# Side-chain chemistry at a minibinder interface with UPF0235 protein A3F75_12855

The site on UPF0235 protein A3F75_12855, from Betaproteobacteria, poses a mixed chemical problem. A binder must accommodate positively charged arginines, loops whose glycines offer little but backbone, and a small nonpolar patch of proline and valine. All structures and effects described here are computed predictions, not measurements.

Target sequence: MLSWYQTGGDGVTIHVHAQPGARRTEVIGLHGDCVKLRLASPPVDGKANACLIEFLARRLGVKRSQVTITRGTGSRRKTVFVAVARLQPAVLLEQEDEQA

Starting minibinder, 91 residues: SNNPFEVYLNGDFIKAFKKASPEMKRAIRKGVRLARKAQSVEDLQRAAEELQREFPGIKSSYDEDDYGYYWIDFETPDEAFSLAIAEIKEQ

Predicted complex (target, then binder):
């Protein structure tokens, strides 16, 4: 079974491929066992992790403190834990209503 | 001296690198040296192949993205790193 997230009792683990250098942060879709995101953060700035955390917190409706990168902080391939029970991460695949 | 590529070692990367295993650190250090010596994209591809041969326990691979960055990725079951490489533009 291929899955880009796993649900546990205290939260959800999400597998992310994060591509920096975009004009705006957006979910591109699924890629292998990851959800692929483009991040509005150039690689030189070293702010991609913060950008990712802020984006996921907003899209999932959770607090920034509930979002932790548990593996791959120096990699484009990251594992993210969201400490919210019964979270529905599939909302990440839905198109946002506003463009900004 | 006249290197067409720049390797970006940003704060997130450096923080993660400090916690890396000794073998991963050796692989990354060599990857940085190879990327800084590279004179062409083909040299970057060969760098990933050389890293794979020298460090067989680490999956080393080359990639390009559609934003003009080149990548050398390093993976084990426990650790992952991505080197961001950009072409230096002439004035």
């Amino acid at each position: 079974m291929l899955s880009w997230y796993q649900t546990g009792g205290d939260g959800v683990t999400i597998h992310v491929h994060a591509q920096p250098g975009a004009r705006r942060t957006e979910v591109i879709g699924l890629h292998g066992d990851c959800v692929k995101l483009r991040l509005a953060s150039p690689p030189v700035d070293g702010k991609a992790n913060a950008c990712l955390i802020e984006f996921l917190a907003r899209r999932l409706g959770v607090k920034r403190s509930q979002v932790t990168i548990t593996r791959g902080t120096g990699s484009r391939r990251k594992t993210v834990f969201v400490a919210v029970a019964r979270l529905q991460p599939a909302v990440l695949l839905e198109q946002e209503d506003e463009q900004a | 001296s006249n290197n067409p590529f720049e390797v970006y070692l940003n704060g997130d990367f450096i923080k993660a690198f400090k916690k890396a295993s000794p073998e991963m650190k050796r692989a990354i250090r060599k990857g940085v040296r190879l990327a800084r010596k590279a004179q062409s994209v083909e040299d970057l591809q060969r760098a990933a192949e050389e890293l794979q041969r020298e460090f067989p326990g680490i999956k080393s691979s080359y990639d390009e993205d559609d934003y003009g960055y080149y990548w050398i990725d390093f993976e084990t079951p426990d650790e992952a790193f991505s080197l961001a490489i950009a072409e230096i533009k002439e004035q």

Each round modifies the working design, the best so far, and is compared with it. Target residues are labelled as such, and all others belong to the binder.

## The strands facing the target's arginines

Predicted affinity for the Y69D/S82P variant drops sharply. In the starting design, Y69 rests against target P43, while S82 forms a backbone hydrogen bond with target G74. The variant has no reliable pose, but aspartate removes an aromatic surface and proline tends to disrupt strands, so either could be responsible.

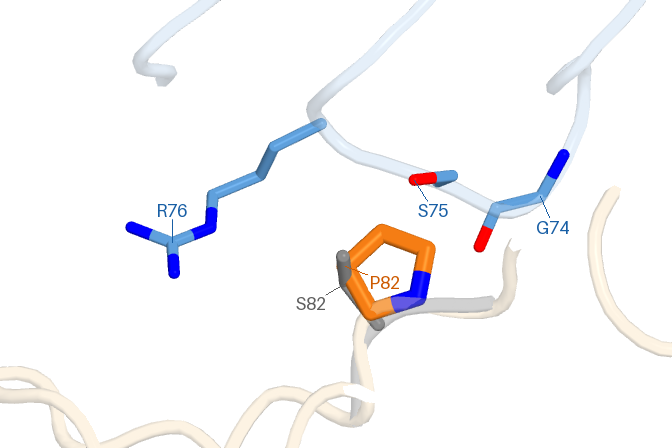
S82P overlaid on the earlier pose beside target G74, S75 and R76, with the old side chain gray, the new one orange and target residues blue. Here and below, any dashes link polar atoms that lie close in one sampled model; the text counts only contacts that most of the models share.

Modelled binding after D73N/E75Q is greatly reduced. On strand 3, D73 and E75 form salt bridges with target R76 and R77, respectively, and the variant cannot be placed with confidence. The amides keep roughly the same shapes, which suggests that charge matters at one or both positions.

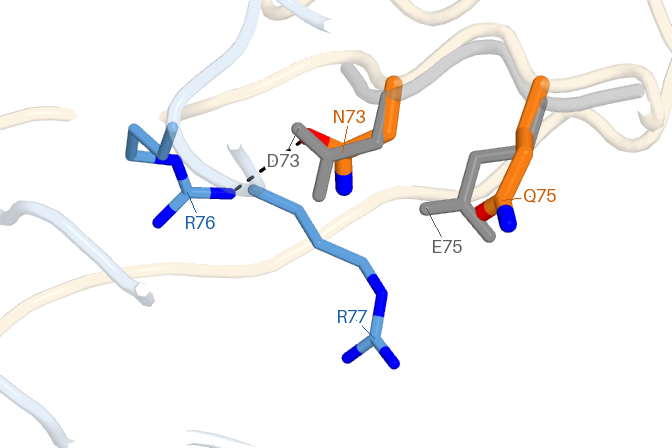
D73N/E75Q with target R76 and R77.

Y69F/A80V makes for a much worse predicted binder. F69 still meets target P43, and V80 packs against target R71 and S75, which alanine only grazes. However, the backbone hydrogen bond from E79 to target R71 disappears, perhaps because valine displaces its neighbour.

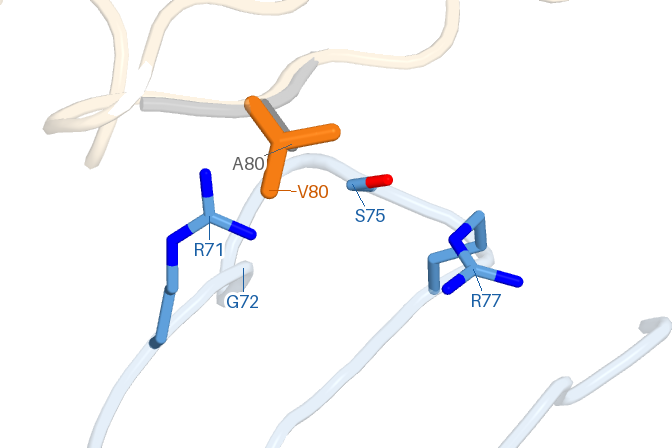
A80V with target R71, G72, S75 and R77.

D73W/A80D is likely a major setback, by prediction. It removes an acidic partner of target R76 and puts a charge where A80 lies lightly against the target. No dependable complex emerges, so the cause remains uncertain.

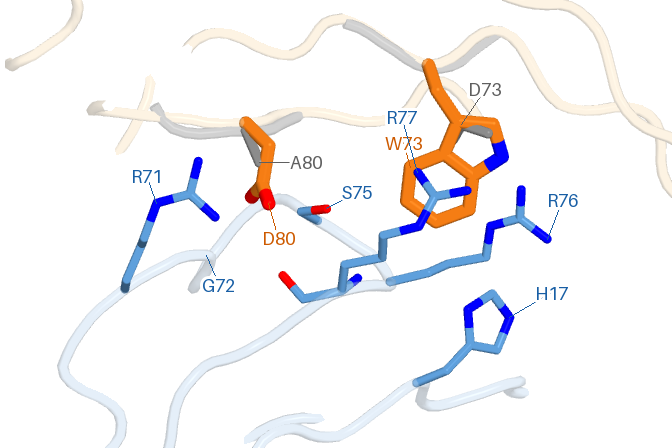
D73W/A80D overlaid on the earlier pose near target R71, S75, R76 and R77.

## The first helix and the flanking contacts

Computed affinity for F13K/D65N falls steeply. Beforehand, F13 on helix 1 only brushes target G74, as D65 on strand 2 does target Q19. These marginal contacts do not explain why the variant lacks a reliable pose.

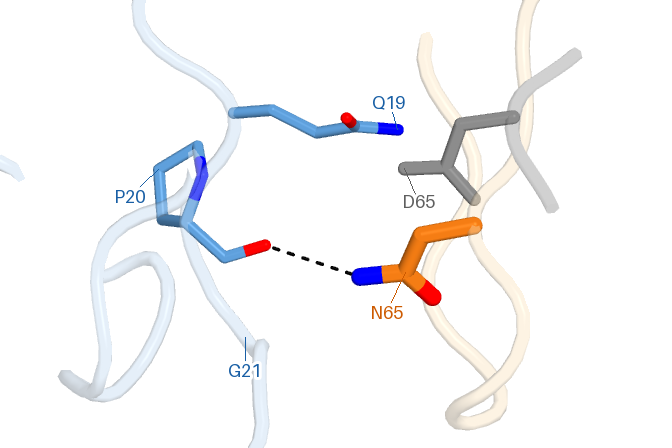
D65N with target Q19, P20 and G21.

After A16T/E79Y, expected binding is much weaker. A16 sits at the fringe of target T73 and G74, and E79 bonds to target R71 through its backbone. With no trustworthy pose for the variant, crowding and lost negative charge both remain possible causes.

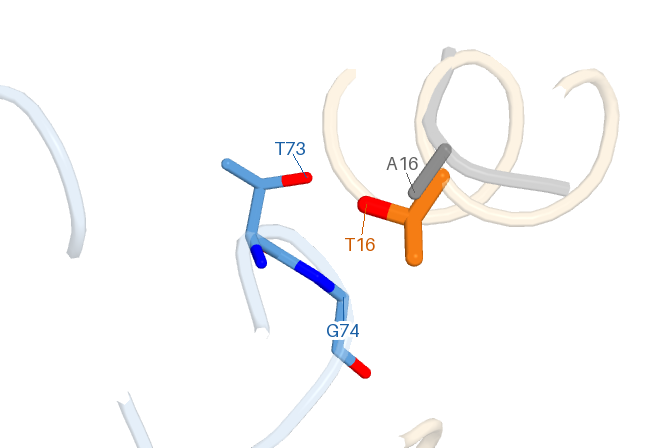
A16T overlaid on the earlier pose beside target T73 and G74.

A16V/E75K gives a far poorer binder in the prediction. V16 gains packing against target T73, but K75 replaces the salt bridge to target R77 with a like charge. The backbones of T76 and E79 also release target R71. Repulsion plausibly outweighs the added packing.

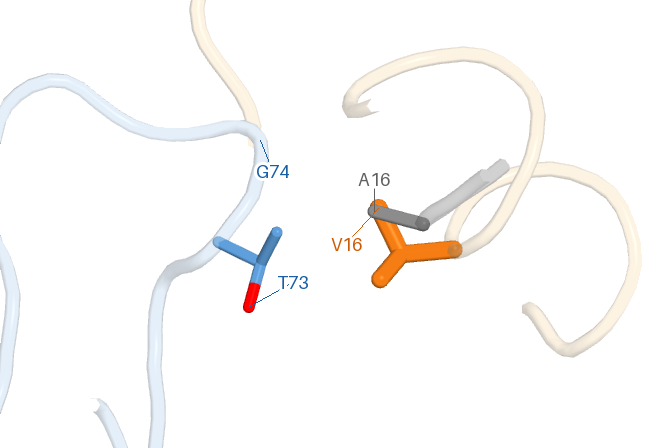
A16V with target T73 and G74.

Y8R is a predicted setback. On strand 1, tyrosine covers target P43 and V44, whereas arginine reaches only the valine. This lone substitution suggests that a ring suits the nonpolar patch better than a flexible, charged chain.

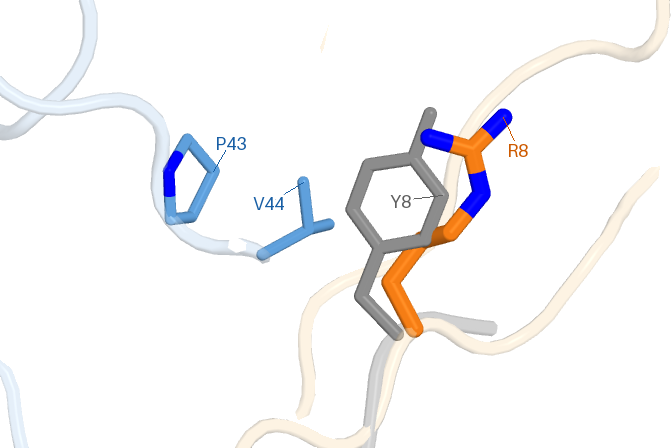
Y8R with target P43 and V44.

Predicted affinity for Y67W/D78L goes down sharply. Loop residue Y67 lies across target Q19, G21, A22 and R38 and hydrogen-bonds to the arginine. Tryptophan loses that bond and the contacts with target G21 and A22, suggesting a poorer fit. Position 78 stays peripheral to target R71 but loses its charge.

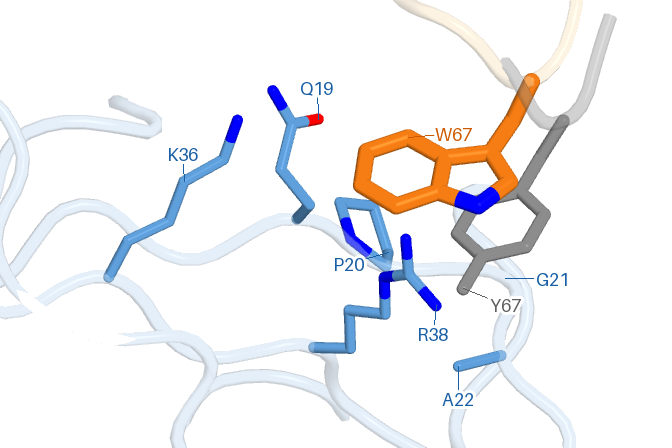
Y67W with target Q19, G21, A22 and R38.

Modelled binding after D12E is improved. Aspartate on helix 1 contacts target G46 and N49. Glutamate extends the packing to target K47 and A48 and hydrogen-bonds to the backbone of target A48 and N49, although the bond to the asparagine side chain is lost. Its extra methylene probably brings the carboxylate within better reach of this helical backbone. D12E is the first substitution to enter the working design.

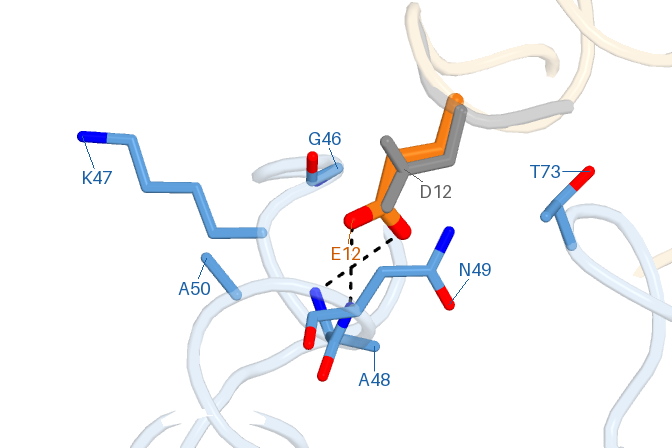
D12E with target G46, K47, A48 and N49.

## The sheet and the nonpolar patch

E75T/D78N makes for a worse predicted binder. In the working design, E75 bridges target R71 and R77, and D78 skims target R71. Neither replacement holds a stable contact, consistent with a preference for negative charge here.

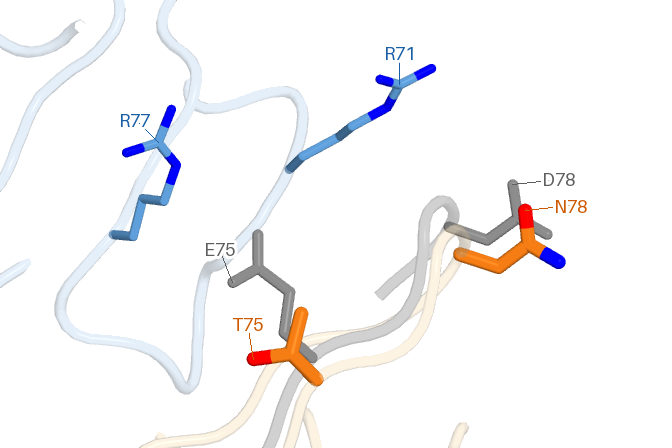
E75T/D78N with target R71 and R77.

F13L/F81W is computed to be a large setback. W81 meets target G74 as phenylalanine does, while L13 picks up target D45. Meanwhile, N10 loses its hydrogen bond to target P43 and its contact with target G46, and E12 leaves target K47. The start of helix 1 may have shifted.

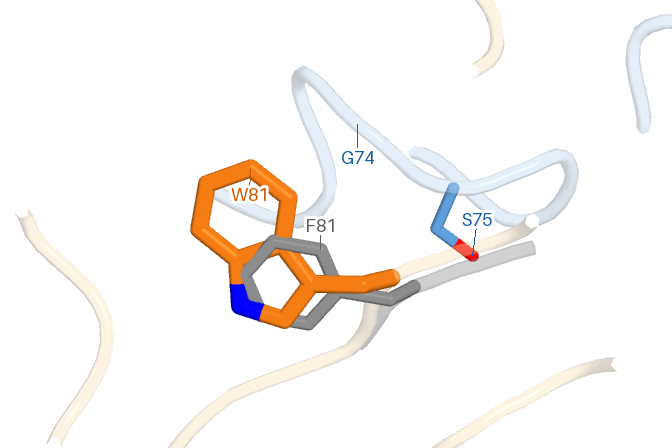
F81W with target G74 and S75.

Expected affinity for D73E/A84L goes up. E73 preserves the salt bridge to target R76. On strand 4, L84 packs against target P43 and V44, where alanine hardly reaches the proline. Elsewhere, E12 gains a hydrogen bond to target N49, and D65 replaces D66 as the partner of target Q19. Better coverage of the nonpolar patch is a plausible contribution, though neither substitution is tested alone. Both are carried forward.

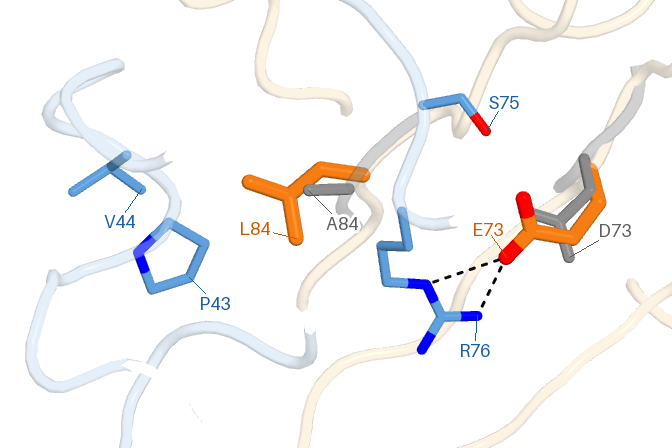
D73E/A84L with target P43, V44, S75 and R76.

Following A16L/S82T, predicted binding is greatly reduced. S82 hydrogen-bonds along target G74, S75 and R76, and A16 lies at the edge of the same loop. The variant yields no convincing pose, possibly because one or both positions lack room for a larger side chain.

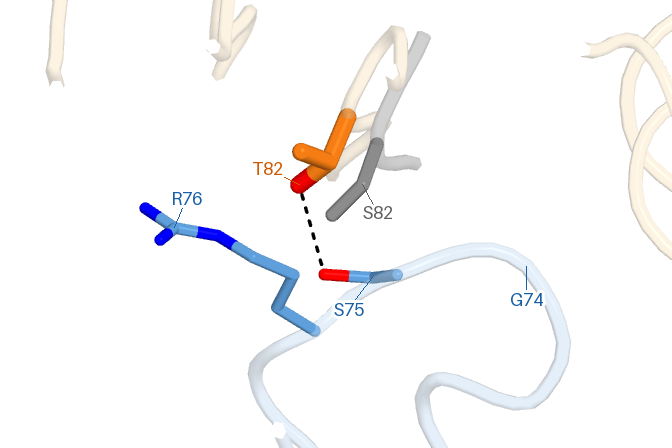
S82T with target G74, S75 and R76.

The double reversion E12D/E73D produces a weaker modelled binder. D73 still pairs with target R76, and D12 keeps the hydrogen bonds but no longer packs against target K47 and A48. D65 also loses target Q19. This agrees with the earlier preference for glutamate at position 12, without isolating the effect at 73.

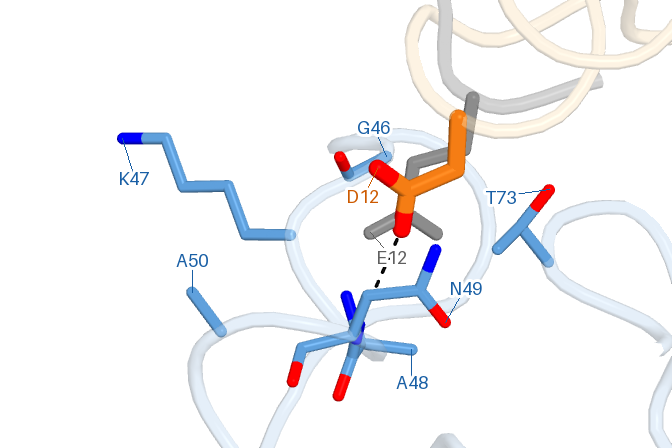
E12D with target G46, K47, A48 and N49.

W71Y/A80D is predicted to be a severe setback. W71 on strand 3 spans target P20, P43 and R76, while the smaller tyrosine retains only the arginine. D80 gains a salt bridge to target R77, but E75 loses its bridges and E79 its backbone bond to target R71. The new acid may compete with existing contacts.

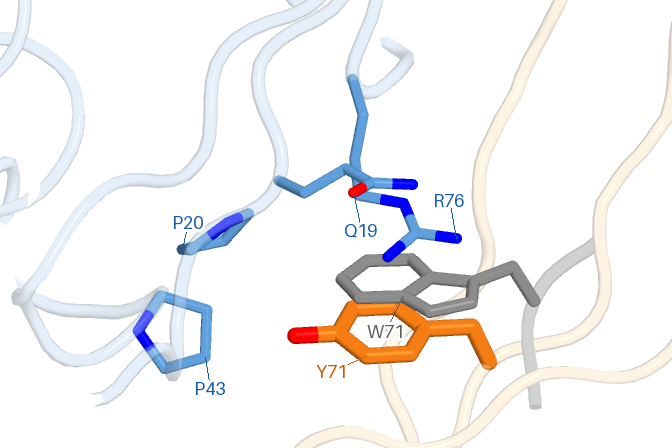
W71Y with target P20, P43 and R76.

Computed affinity for E75D/F81W goes down. D75 keeps the salt bridge to target R77 but not to target R71, presumably for lack of reach. W81 lies more closely against target G74 than phenylalanine does, while E12 loses a hydrogen bond to target N49.

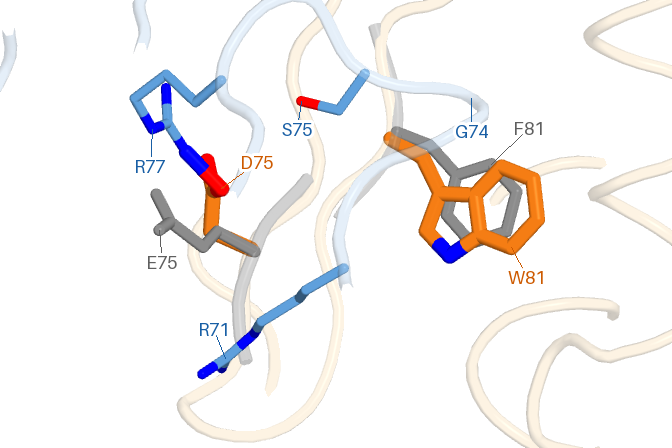
E75D/F81W with target R71, G74, S75 and R77.

## The loop between strands 2 and 3

Predicted binding after D66E/Y67F is improved. D66 pairs only with target R38, whereas the longer E66 also bridges to target K36. F67 gives up the hydrogen bond to target R38 but adds packing against that residue and target P20. Wider charge pairing and a better seated ring may both contribute, and the pair joins the working design.

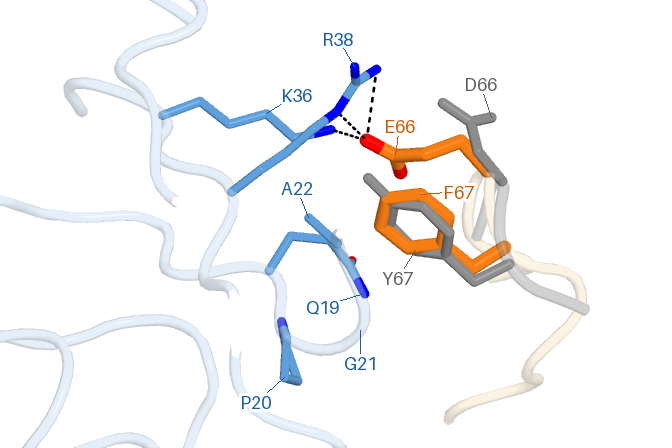
D66E/Y67F with target Q19, P20, G21, A22, K36 and R38.

F67Y/W71E makes for a far worse computed binder. Y67 recovers its hydrogen bond to target R38 but packs only against target Q19. E71 trades tryptophan's packing against target P20 and R76 for a salt bridge to that arginine. D65 also pairs with it, while D63 and E73 lose their bridges, so the added charge seems mainly to reshuffle partners.

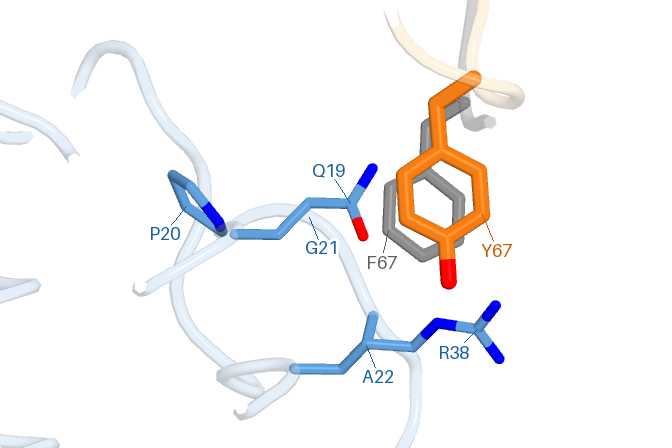
F67Y with target Q19, P20, G21, A22 and R38.

## The whole interface

The best design carries D12E/D66E/Y67F/D73E/A84L. It is predicted to bind far better than the starting design, with a confidently modelled interface.

Final sequence: SNNPFEVYLNGEFIKAFKKASPEMKRAIRKGVRLARKAQSVEDLQRAAEELQREFPGIKSSYDEDEFGYYWIEFETPDEAFSLLIAEIKEQ

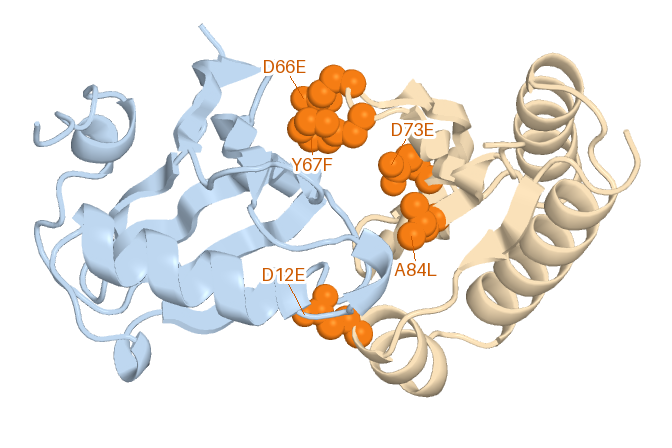
The final complex, with the target pale blue, the binder pale orange and side chains that differ from the start as orange spheres.

The predictions favor acids with enough reach: E12 against the target helix around A48 and N49, E66 beside target K36 and R38, and E75 between target R71 and R77. Acids at 63 and 73 pair with target R76. They also favor aromatic or aliphatic cover, with Y8, Y69 and L84 over the patch at target P43 and V44, and F67 and W71 around target P20. The small, polar N10 and S82 supply hydrogen bonds to the target backbone, while the binder backbone at 76, 77 and 79 holds target R71.

Most substitutions come in pairs, so individual preferences are largely inferred. Within that limit, the predictions argue against removing the charge at 73 or 75, shortening E12 or E75, placing arginine at 8, and enlarging A16, A80 or S82. They also disfavor tryptophan at 67 or 81, and extra acids that displace existing salt bridges or sacrifice aromatic packing.